Student: A tyrosine in a loop of this target, Veg protein from the Terrabacteria group, sits right beside an asparagine and a phenylalanine. How does our antibody Fv meet it?

The target sequence: MIEKIKNNLKEHLGEEVKIVFNSGRNRVEEYNAIITQMYNFVFVVKLIDGVNETKSFTYSDILTQTVEIQYQQK

The starting design: VH: EVQLVESGGGVVQPGGSLRLSCAASGFTLNNYFMHWVRQAPGKGLEWVSVIYGGSDSAYYADSVKGRFSISRDDSKNSLYLQMNSLRTEDTALYYCAKDLNDPTIDSGEGYTALDVWGQGTTVTVSS VL: QSVLTQPPSASGTPGQRVTISCSGSSSNIGSYYVNWYQQLPGTAPKLLIYSNNKRPSGVPDRFSGSKSGTSASLAISGLQSEDEADYYCAAEDDSTPYVFGGGTKLTVL

Backbone model:
Amino acid sequence: MIEKIKNNLKEHLGEEVKIVFNSGRNRVEEYNAIITQMYNFVFVVKLIDGVNETKSFTYSDILTQTVEIQYQQK
Amino acid sequence: EVQLVESGGGVVQPGGSLRLSCAASGFTLNNYFMHWVRQAPGKGLEWVSVIYGGSDSAYYADSVKGRFSISRDDSKNSLYLQMNSLRTEDTALYYCAKDLNDPTIDSGEGYTALDVWGQGTTVTVSS
Amino acid sequence: QSVLTQPPSASGTPGQRVTISCSGSSSNIGSYYVNWYQQLPGTAPKLLIYSNNKRPSGVPDRFSGSKSGTSASLAISGLQSEDEADYYCAAEDDSTPYVFGGGTKLTVL
């Protein structure tokens, strides 16, 4: 499960993706971002919507569906 | 100038608690992965904990899970380690350290490297 | 989870080349970058090598790192008395965010 998530992300390193972050209490945030770096437990993205800032997410966040990655939107 | 200064160490009895602080200057702490590393007297380095930049996610060495809690306060640019249920084997010099991870570097596999260390703060757990 | 294995000690004479080994597994060195730290007596550790073989600013080029398979090596050429220190390899691991080797005490004779 985690390894499959890592492999999918690795195939899209440097690519633009859409990140859907469920912050709880029916709050959903969406980011357009580039996956820039992968570590053993987290990956780092660079946000492209207005402000060039970075965020990190754990692979477990994808597994628990706190974070969804939508690949190949261009 | 990039600096880290630890404080809050001391002598406590087993079962006691301490809170370590690490004041950062010269960089924005929340932009980087931040670590605690300890060194028992006469022993090697042991990684203790990390908190990841741009998130609240944290991980711990098995030896401290459930007893230690890492946190940060962005308004004070400071890192903390709350240590509960202390044991004699927790006796060590505790360092905070900054990860080199620079979000402007090329895409690829990340490289965790601790490029700035504080001087350490000593914790002694003794009855 | 496997620990990175280093020889507990190494020695050399001034001007010689010394290597310090670091043996791991596919769960750490085989999958992730290796770093090296130098700890002079009574001081905090200092990053010596990162990303397998890169030197931070201020580290002399007589320090070099390499990685092959699940092992890494730190080489110190032109050995100097001030190189007498403890040296640690480190890497990410599949089971824990970061691990250090046991350390090698280098003595300059």

Tutor: All the structures and binding effects here come from computation, not experiment. H: and L: mark the antibody's heavy and light chains, each numbered sequentially, and unprefixed residues are the target's. Your tyrosine, Tyr39, lies against H:Phe33. The light chain surrounds Asn40, H:Tyr59 and L:Pro97 meet Phe41, CDR-H2 reaches Ser56, and CDR-H3 runs along Thr36 and Met38. Each variant is compared with its parent, the best design up to that point.

Student: What happens with H:Gly54 to Leu? That CDR-H2 glycine only grazes Lys55 and Ser56.

Tutor: The variant ranks about level with the parent, which stays. Leucine settles against Thr54 and Lys55, but H:Phe33 loses Val44, H:Pro103 loses Thr54 and H:Ser107 loses Thr36. The gains and losses may cancel.

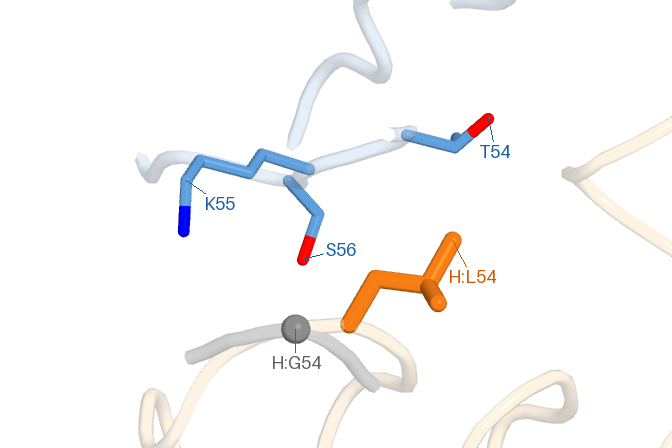
H:Gly54 to Leu beside Thr54, Lys55 and Ser56, with the old side chain gray, the new one orange and target residues blue. Only one of the repeated predictions is pictured each time, with dashes for its possible hydrogen bonds; a bond that most other predictions lack is treated as absent in the text.

Student: What about H:Phe33 to Tyr with H:Ser107 to His? The CDR-H1 phenylalanine covers Tyr39, Val42 and Val44, and the CDR-H3 serine rests on Thr36.

Tutor: This is a poorer predicted binder. Histidine keeps Thr36 and H:Asp99 gains a hydrogen bond to Tyr39, but the new tyrosine loses Val42. A hydroxyl may suit that greasy patch badly, though either substitution could be responsible.

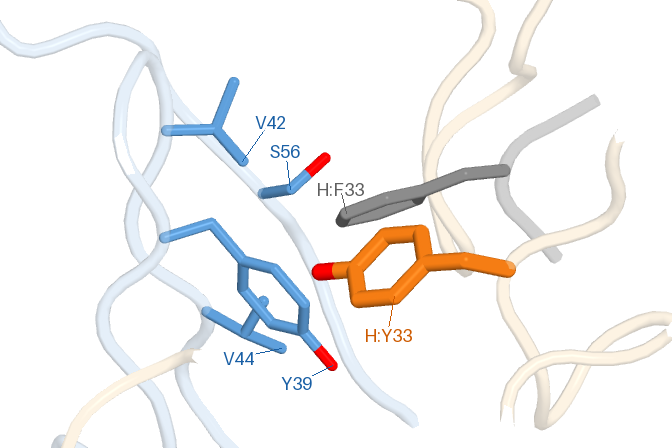
H:Phe33 to Tyr, with Tyr39, Val42, Val44 and Ser56.

Student: H:Gly108 in CDR-H3 hydrogen-bonds to Thr36 and Met38, backbone to backbone. What does H:Gly108 to Leu do?

Tutor: Predicted binding hardly changes, so the parent stands. Those bonds disappear, as do the contacts of H:Pro103 and H:Ser107. Leucine reaches Leu13 instead and H:Tyr59 picks up Thr58, which perhaps compensates.

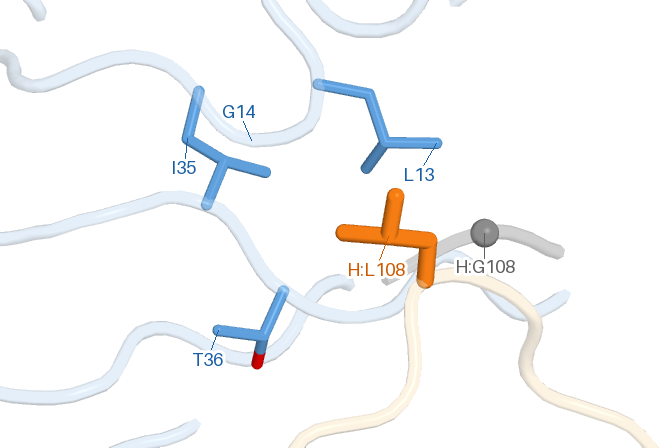
H:Gly108 to Leu, with Leu13, Gly14, Ile35 and Thr36.

Student: Take H:Tyr52 to Arg with H:Ser107 to Gly. The CDR-H2 tyrosine leans on Val42, and the serine on Thr36.

Tutor: That variant ranks far lower. It has no reliable predicted pose, so there are no new contacts to describe. Putting a charge against valine could be costly, and glycine could loosen CDR-H3, but we cannot separate the two.

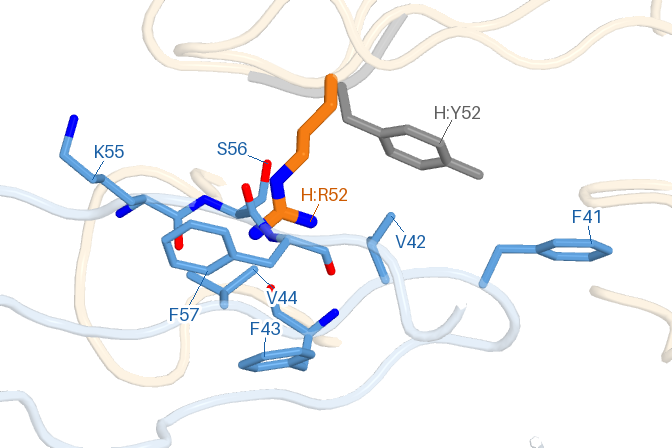
H:Tyr52 to Arg, with the variant overlaid on the earlier design's pose near Phe41 to Val44 and Lys55 to Phe57.

Student: And H:Gly53 to Asp with L:Ser95 to Thr? The glycine's backbone bonds to Ser56, while the CDR-L3 serine skims Phe41.

Tutor: It ranks much like the parent, and neither substitution is kept. Aspartate retains the backbone bond and adds a side-chain bond to Ser56, while threonine still skims Phe41. However, H:Ser55 loses its bond to Ser56, and H:Pro103 and H:Ser107 lose their contacts. One partner for Ser56 seems simply to replace another.

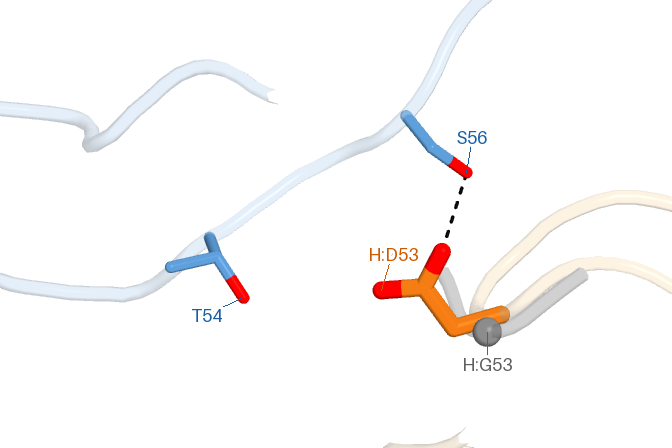
H:Gly53 to Asp, with Thr54 and Ser56.

Student: How about H:Glu109 to Arg with L:Glu92 to Asp? The first, in CDR-H3, forms a salt bridge with Lys10. The second, in CDR-L3, lies against Asn40 and bonds to its backbone.

Tutor: The pair is predicted to boost binding, and this becomes the parent. Arginine gives up the salt bridge and only brushes Met38. The shorter aspartate stays against Asn40 without the hydrogen bond. H:Ser107 also loses Thr36, and L:Thr96 its backbone bond to Asn40. These contacts do not explain the gain.

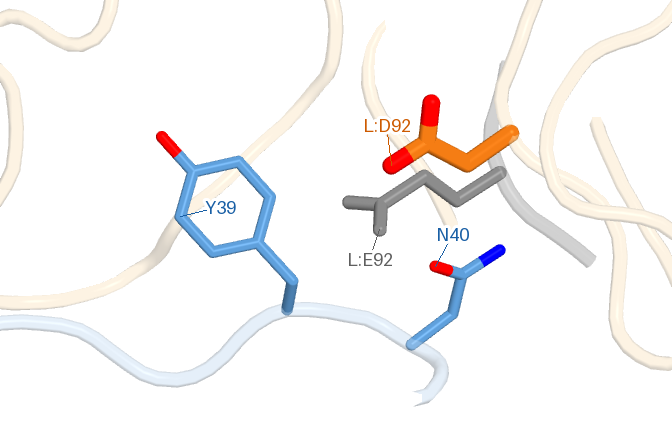
L:Glu92 to Asp, with Tyr39 and Asn40.

Student: What does H:Tyr111 to Thr do? That CDR-H3 ring has only marginal contact with Tyr39.

Tutor: It gives a better predicted binder and is carried forward. Threonine is just as marginal at Tyr39, but over in CDR-H2, H:Gly54 gains a backbone bond to the backbone of Ser56. Removing an underused ring may let the loops seat better.

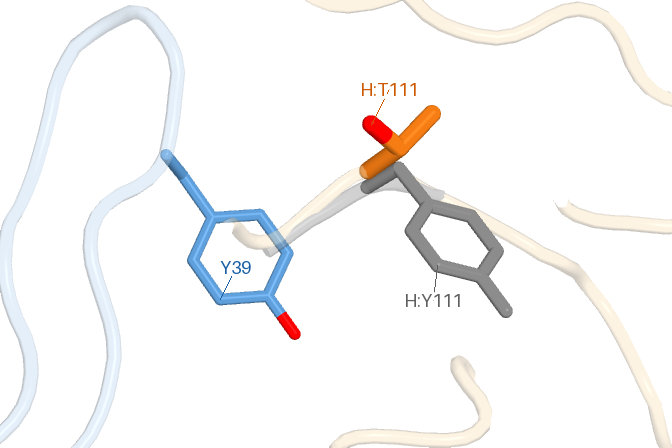
H:Tyr111 to Thr, with Tyr39.

Student: Now H:Gly53 to Ala with L:Thr96 to Ile. The glycine bonds to Ser56 through its backbone, and the CDR-L3 threonine lightly touches Asn40 and Phe41.

Tutor: This variant is predicted to bind more tightly, so both substitutions join the parent. Alanine keeps that bond and also pairs with the backbone of Ser56, which H:Gly54 stops doing. H:Asn31 comes against Thr54, while isoleucine remains peripheral. Alanine may steady the loop, but the credit belongs to the pair.

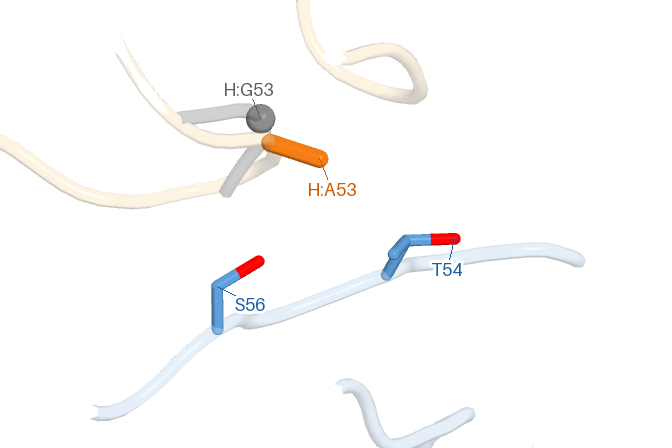
H:Gly53 to Ala, with Thr54 and Ser56.

Student: In this parent H:Ser107 just grazes Leu13. What comes of H:Ser107 to Pro?

Tutor: The ranking is essentially unchanged, and serine stays. Proline takes over the backbone bond to Met38 from H:Gly108, while H:Asp99 loses its bond to Tyr39 and H:Pro103 its contact with Thr36. The loop seems able to hold Met38 in more than one way.

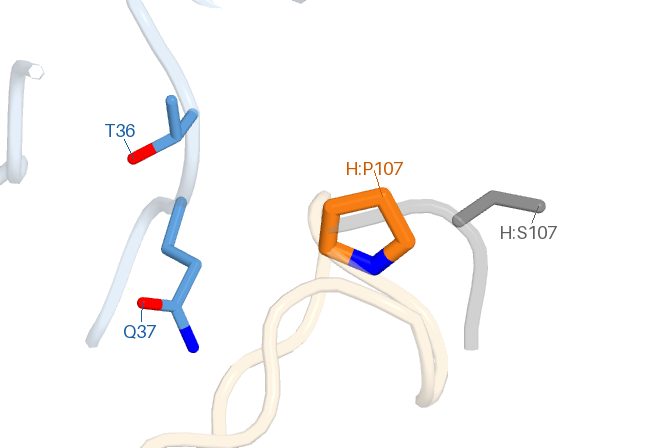
H:Ser107 to Pro, with Thr36 and Gln37.

Student: What about the reversal, H:Arg109 to Glu? The arginine only brushes Met38.

Tutor: It ranks lower. The salt bridge to Lys10 returns, but H:Pro103 comes away from Thr36 and Gln37. Reaching for the lysine may pull CDR-H3 out of a better position. This single substitution shows that the predictions prefer arginine to glutamate here, although it leaves the contribution of L:Asp92 unknown.

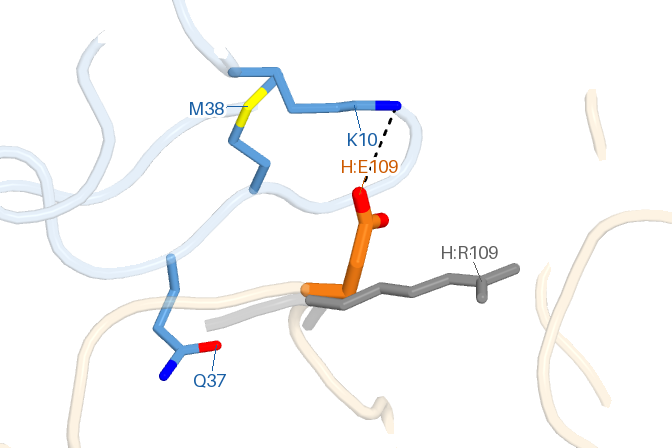
H:Arg109 to Glu, with Lys10, Gln37 and Met38.

Student: H:Gly110, also in CDR-H3, pairs its backbone with that of Met38. How does H:Gly110 to Leu fare?

Tutor: It is predicted to bind more weakly. Leucine contacts Gln37 and Tyr39, but the Met38 bond is gone. So are the bond from H:Asp99 to Tyr39 and the contacts of H:Pro103 with Thr36 and Gln37. A side chain this bulky probably holds the backbones apart.

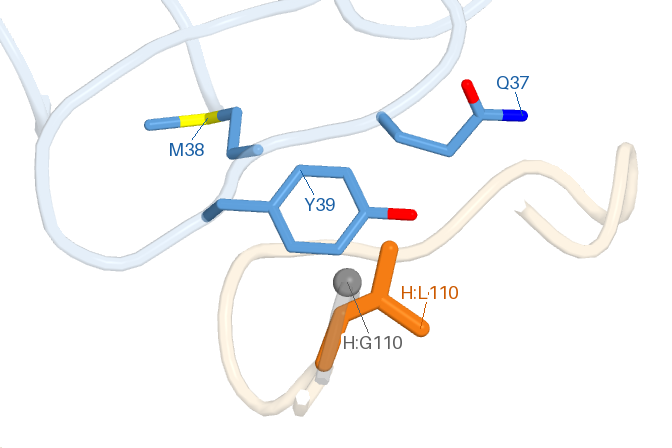
H:Gly110 to Leu, with Gln37, Met38 and Tyr39.

Student: And H:Ser107 to Leu with H:Arg109 to Leu? The old residues make only faint contact, with Leu13 and Met38 respectively.

Tutor: Together they are predicted to diminish binding. H:Leu107 meets Gly14 and Thr36, while H:Leu109 stays at the fringe of Met38. The backbones of H:Asp106 and H:Gly108 gain bonds to Gln37 and Thr36, but H:Asn31 loses Thr54 and H:Pro103 loses Thr36. Losing arginine may matter, as the reversal suggests, but that effect is not isolated here.

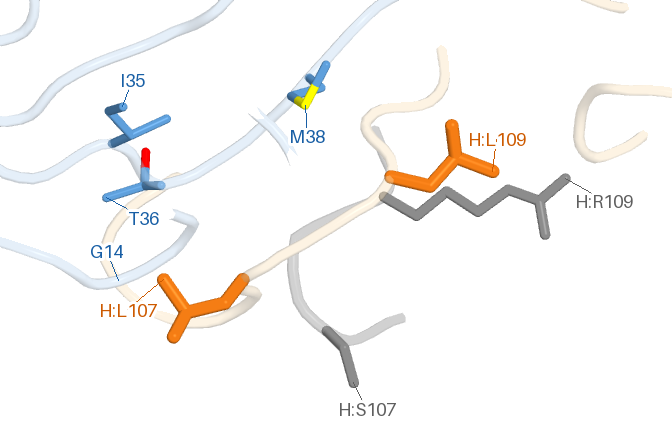
H:Ser107 to Leu and H:Arg109 to Leu, with Gly14, Ile35, Thr36 and Met38.

Student: What happens with H:Ala53 to Glu? The alanine holds Ser56 through its backbone.

Tutor: The result is a poorer predicted binder. Glutamate keeps that hold, reaches Val44 and hydrogen-bonds to Thr54, but H:Asn31 loses Thr54 and H:Pro103 loses Thr36. Aspartate was tolerated in an earlier pair, so charge alone is a doubtful explanation. The longer side chain may displace its neighbors or bring its carboxylate too near the valine.

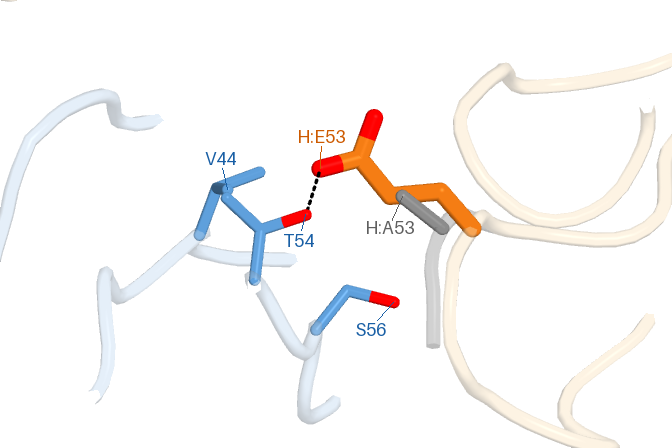
H:Ala53 to Glu, with Val44, Thr54 and Ser56.

Student: Consider H:Asn31 to Glu in CDR-H1. The asparagine bonds to the backbone of Asn52 and rests against Thr54.

Tutor: Predicted binding stays about the same, and asparagine is retained. Glutamate drops the Asn52 bond and hardly reaches Thr54, and H:Asp99 loses its bond to Tyr39. Those interactions appear to be dispensable, perhaps because water can replace such polar partners.

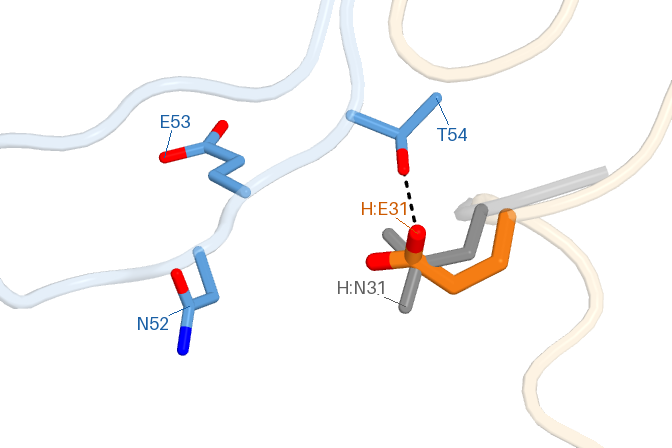
H:Asn31 to Glu, with Asn52, Glu53 and Thr54.

Student: How about L:Tyr32 to Leu with L:Ile96 to Gln? The CDR-L1 tyrosine lies against Asn40, and the isoleucine skims Asn40 and Phe41.

Tutor: This variant ranks lower. Leucine scarcely reaches Asn40, and glutamine remains peripheral. H:Asn31 also loses Thr54, H:Asp99 loses Tyr39 and H:Pro103 loses Thr36. A flat ring may support the asparagine's amide better than a branched chain does, though the glutamine could share the blame.

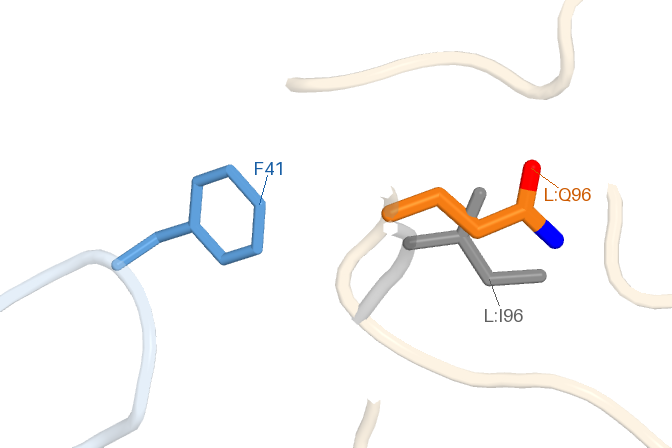
L:Ile96 to Gln, with Phe41.

Student: What does H:Phe33 to Val do, given that the ring spans Tyr39, Val42 and Val44?

Tutor: It is predicted to weaken binding. Valine keeps only Tyr39. Around it, H:Tyr52 gains Tyr39, H:Pro103 shifts from Thr36 to Thr54 and L:Ile96 bonds to Asn40 through its backbone, while H:Gly108 loses Met38 and L:Asp92 loses Asn40. Valine is probably too small to cover the patch. Both replacements at this position lose Val42, which suggests that phenylalanine fits it particularly well.

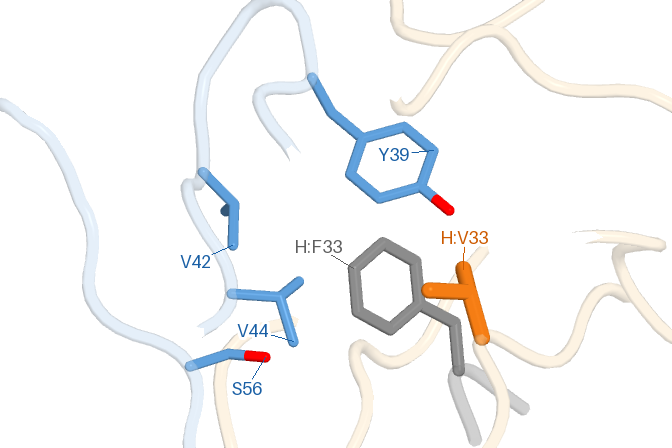
H:Phe33 to Val, with Tyr39, Val42, Val44 and Ser56.

Student: And H:Gly110 to Ala, at the glycine that pairs with the Met38 backbone?

Tutor: It ranks alongside the parent, so glycine remains. Alanine preserves the bond and touches Tyr39. H:Ser107 replaces H:Gly108 as a partner for Met38, while H:Asn31 loses Thr54 and H:Pro103 loses Thr36. There appears to be room for a methyl group where leucine does not fit well.

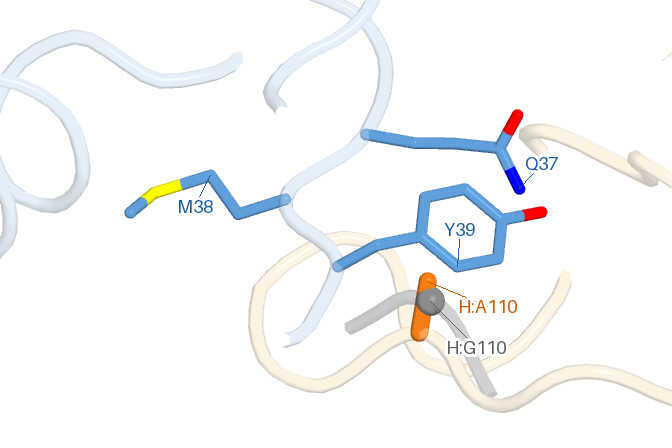
H:Gly110 to Ala, with Gln37, Met38 and Tyr39.

Student: What of H:Gly54 to Ser with L:Tyr32 to Ile? The glycine grazes Thr54, Lys55 and Ser56, and the tyrosine supports Asn40.

Tutor: The pair is predicted to bind more weakly. Serine bonds to the Thr54 backbone and contacts Lys55, but isoleucine makes little contact with Asn40. Again H:Asn31 loses Thr54, H:Asp99 loses Tyr39 and H:Pro103 loses Thr36. Since an earlier parent tolerated leucine in place of H:Gly54, and both variants lacking L:Tyr32 rank lower, the missing ring is the likelier cause, though it is never changed alone.

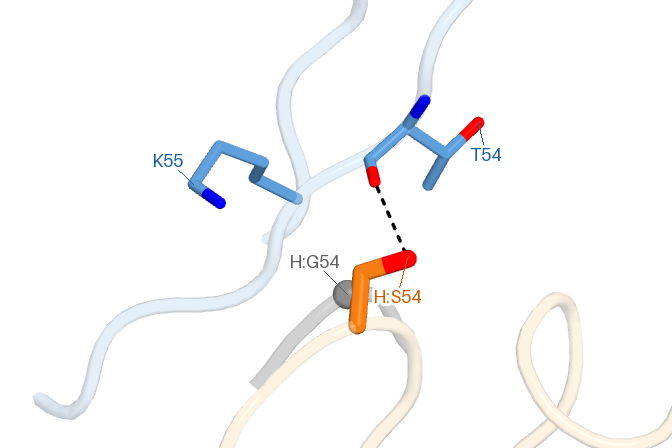
H:Gly54 to Ser, with Thr54 and Lys55.

Student: Which design is best overall?

Tutor: The one carrying H:Gly53 to Ala, H:Glu109 to Arg, H:Tyr111 to Thr, L:Glu92 to Asp and L:Thr96 to Ile. It ranks far higher than the start, and its interface is predicted with confidence.

Its sequence: VH: EVQLVESGGGVVQPGGSLRLSCAASGFTLNNYFMHWVRQAPGKGLEWVSVIYAGSDSAYYADSVKGRFSISRDDSKNSLYLQMNSLRTEDTALYYCAKDLNDPTIDSGRGTTALDVWGQGTTVTVSS VL: QSVLTQPPSASGTPGQRVTISCSGSSSNIGSYYVNWYQQLPGTAPKLLIYSNNKRPSGVPDRFSGSKSGTSASLAISGLQSEDEADYYCAADDDSIPYVFGGGTKLTVL

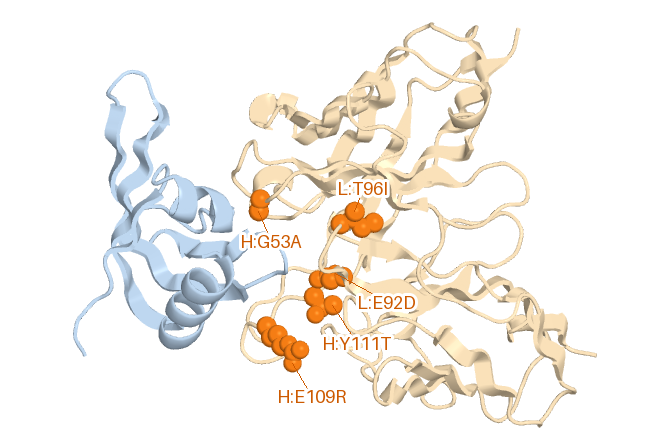
The whole final complex, with the target pale blue, the binder pale orange and side chains that differ from the start as orange spheres.

Student: So what does this target want from a binder?

Tutor: The predictions favor aromatic cover over Tyr39 to Val44. H:Phe33 spans Tyr39, Val42 and Val44, H:Tyr52 meets Val42, and H:Tyr59 joins L:Pro97 at Phe41. Asn40 is held by L:Tyr32, L:Asp92 and backbone bonds from CDR-L3. The evidence for keeping H:Tyr52 and L:Tyr32 comes only from paired substitutions, and H:Tyr59 is untested.

Met38 and Ser56 offer backbone partners, and the predictions favor small residues opposite them: glycine or alanine at H:110, and probably alanine at H:53. H:Pro103 lies against Thr36 and Gln37, with arginine preferred at H:109 and threonine at H:111. H:31, H:54, H:107 and H:108 each tolerate a replacement.

The predictions argue against shrinking H:Phe33, adding bulk at H:110, placing glutamate at H:53 and chasing Lys10 from H:109. A new contact is worth little here if it unsettles the surrounding loops.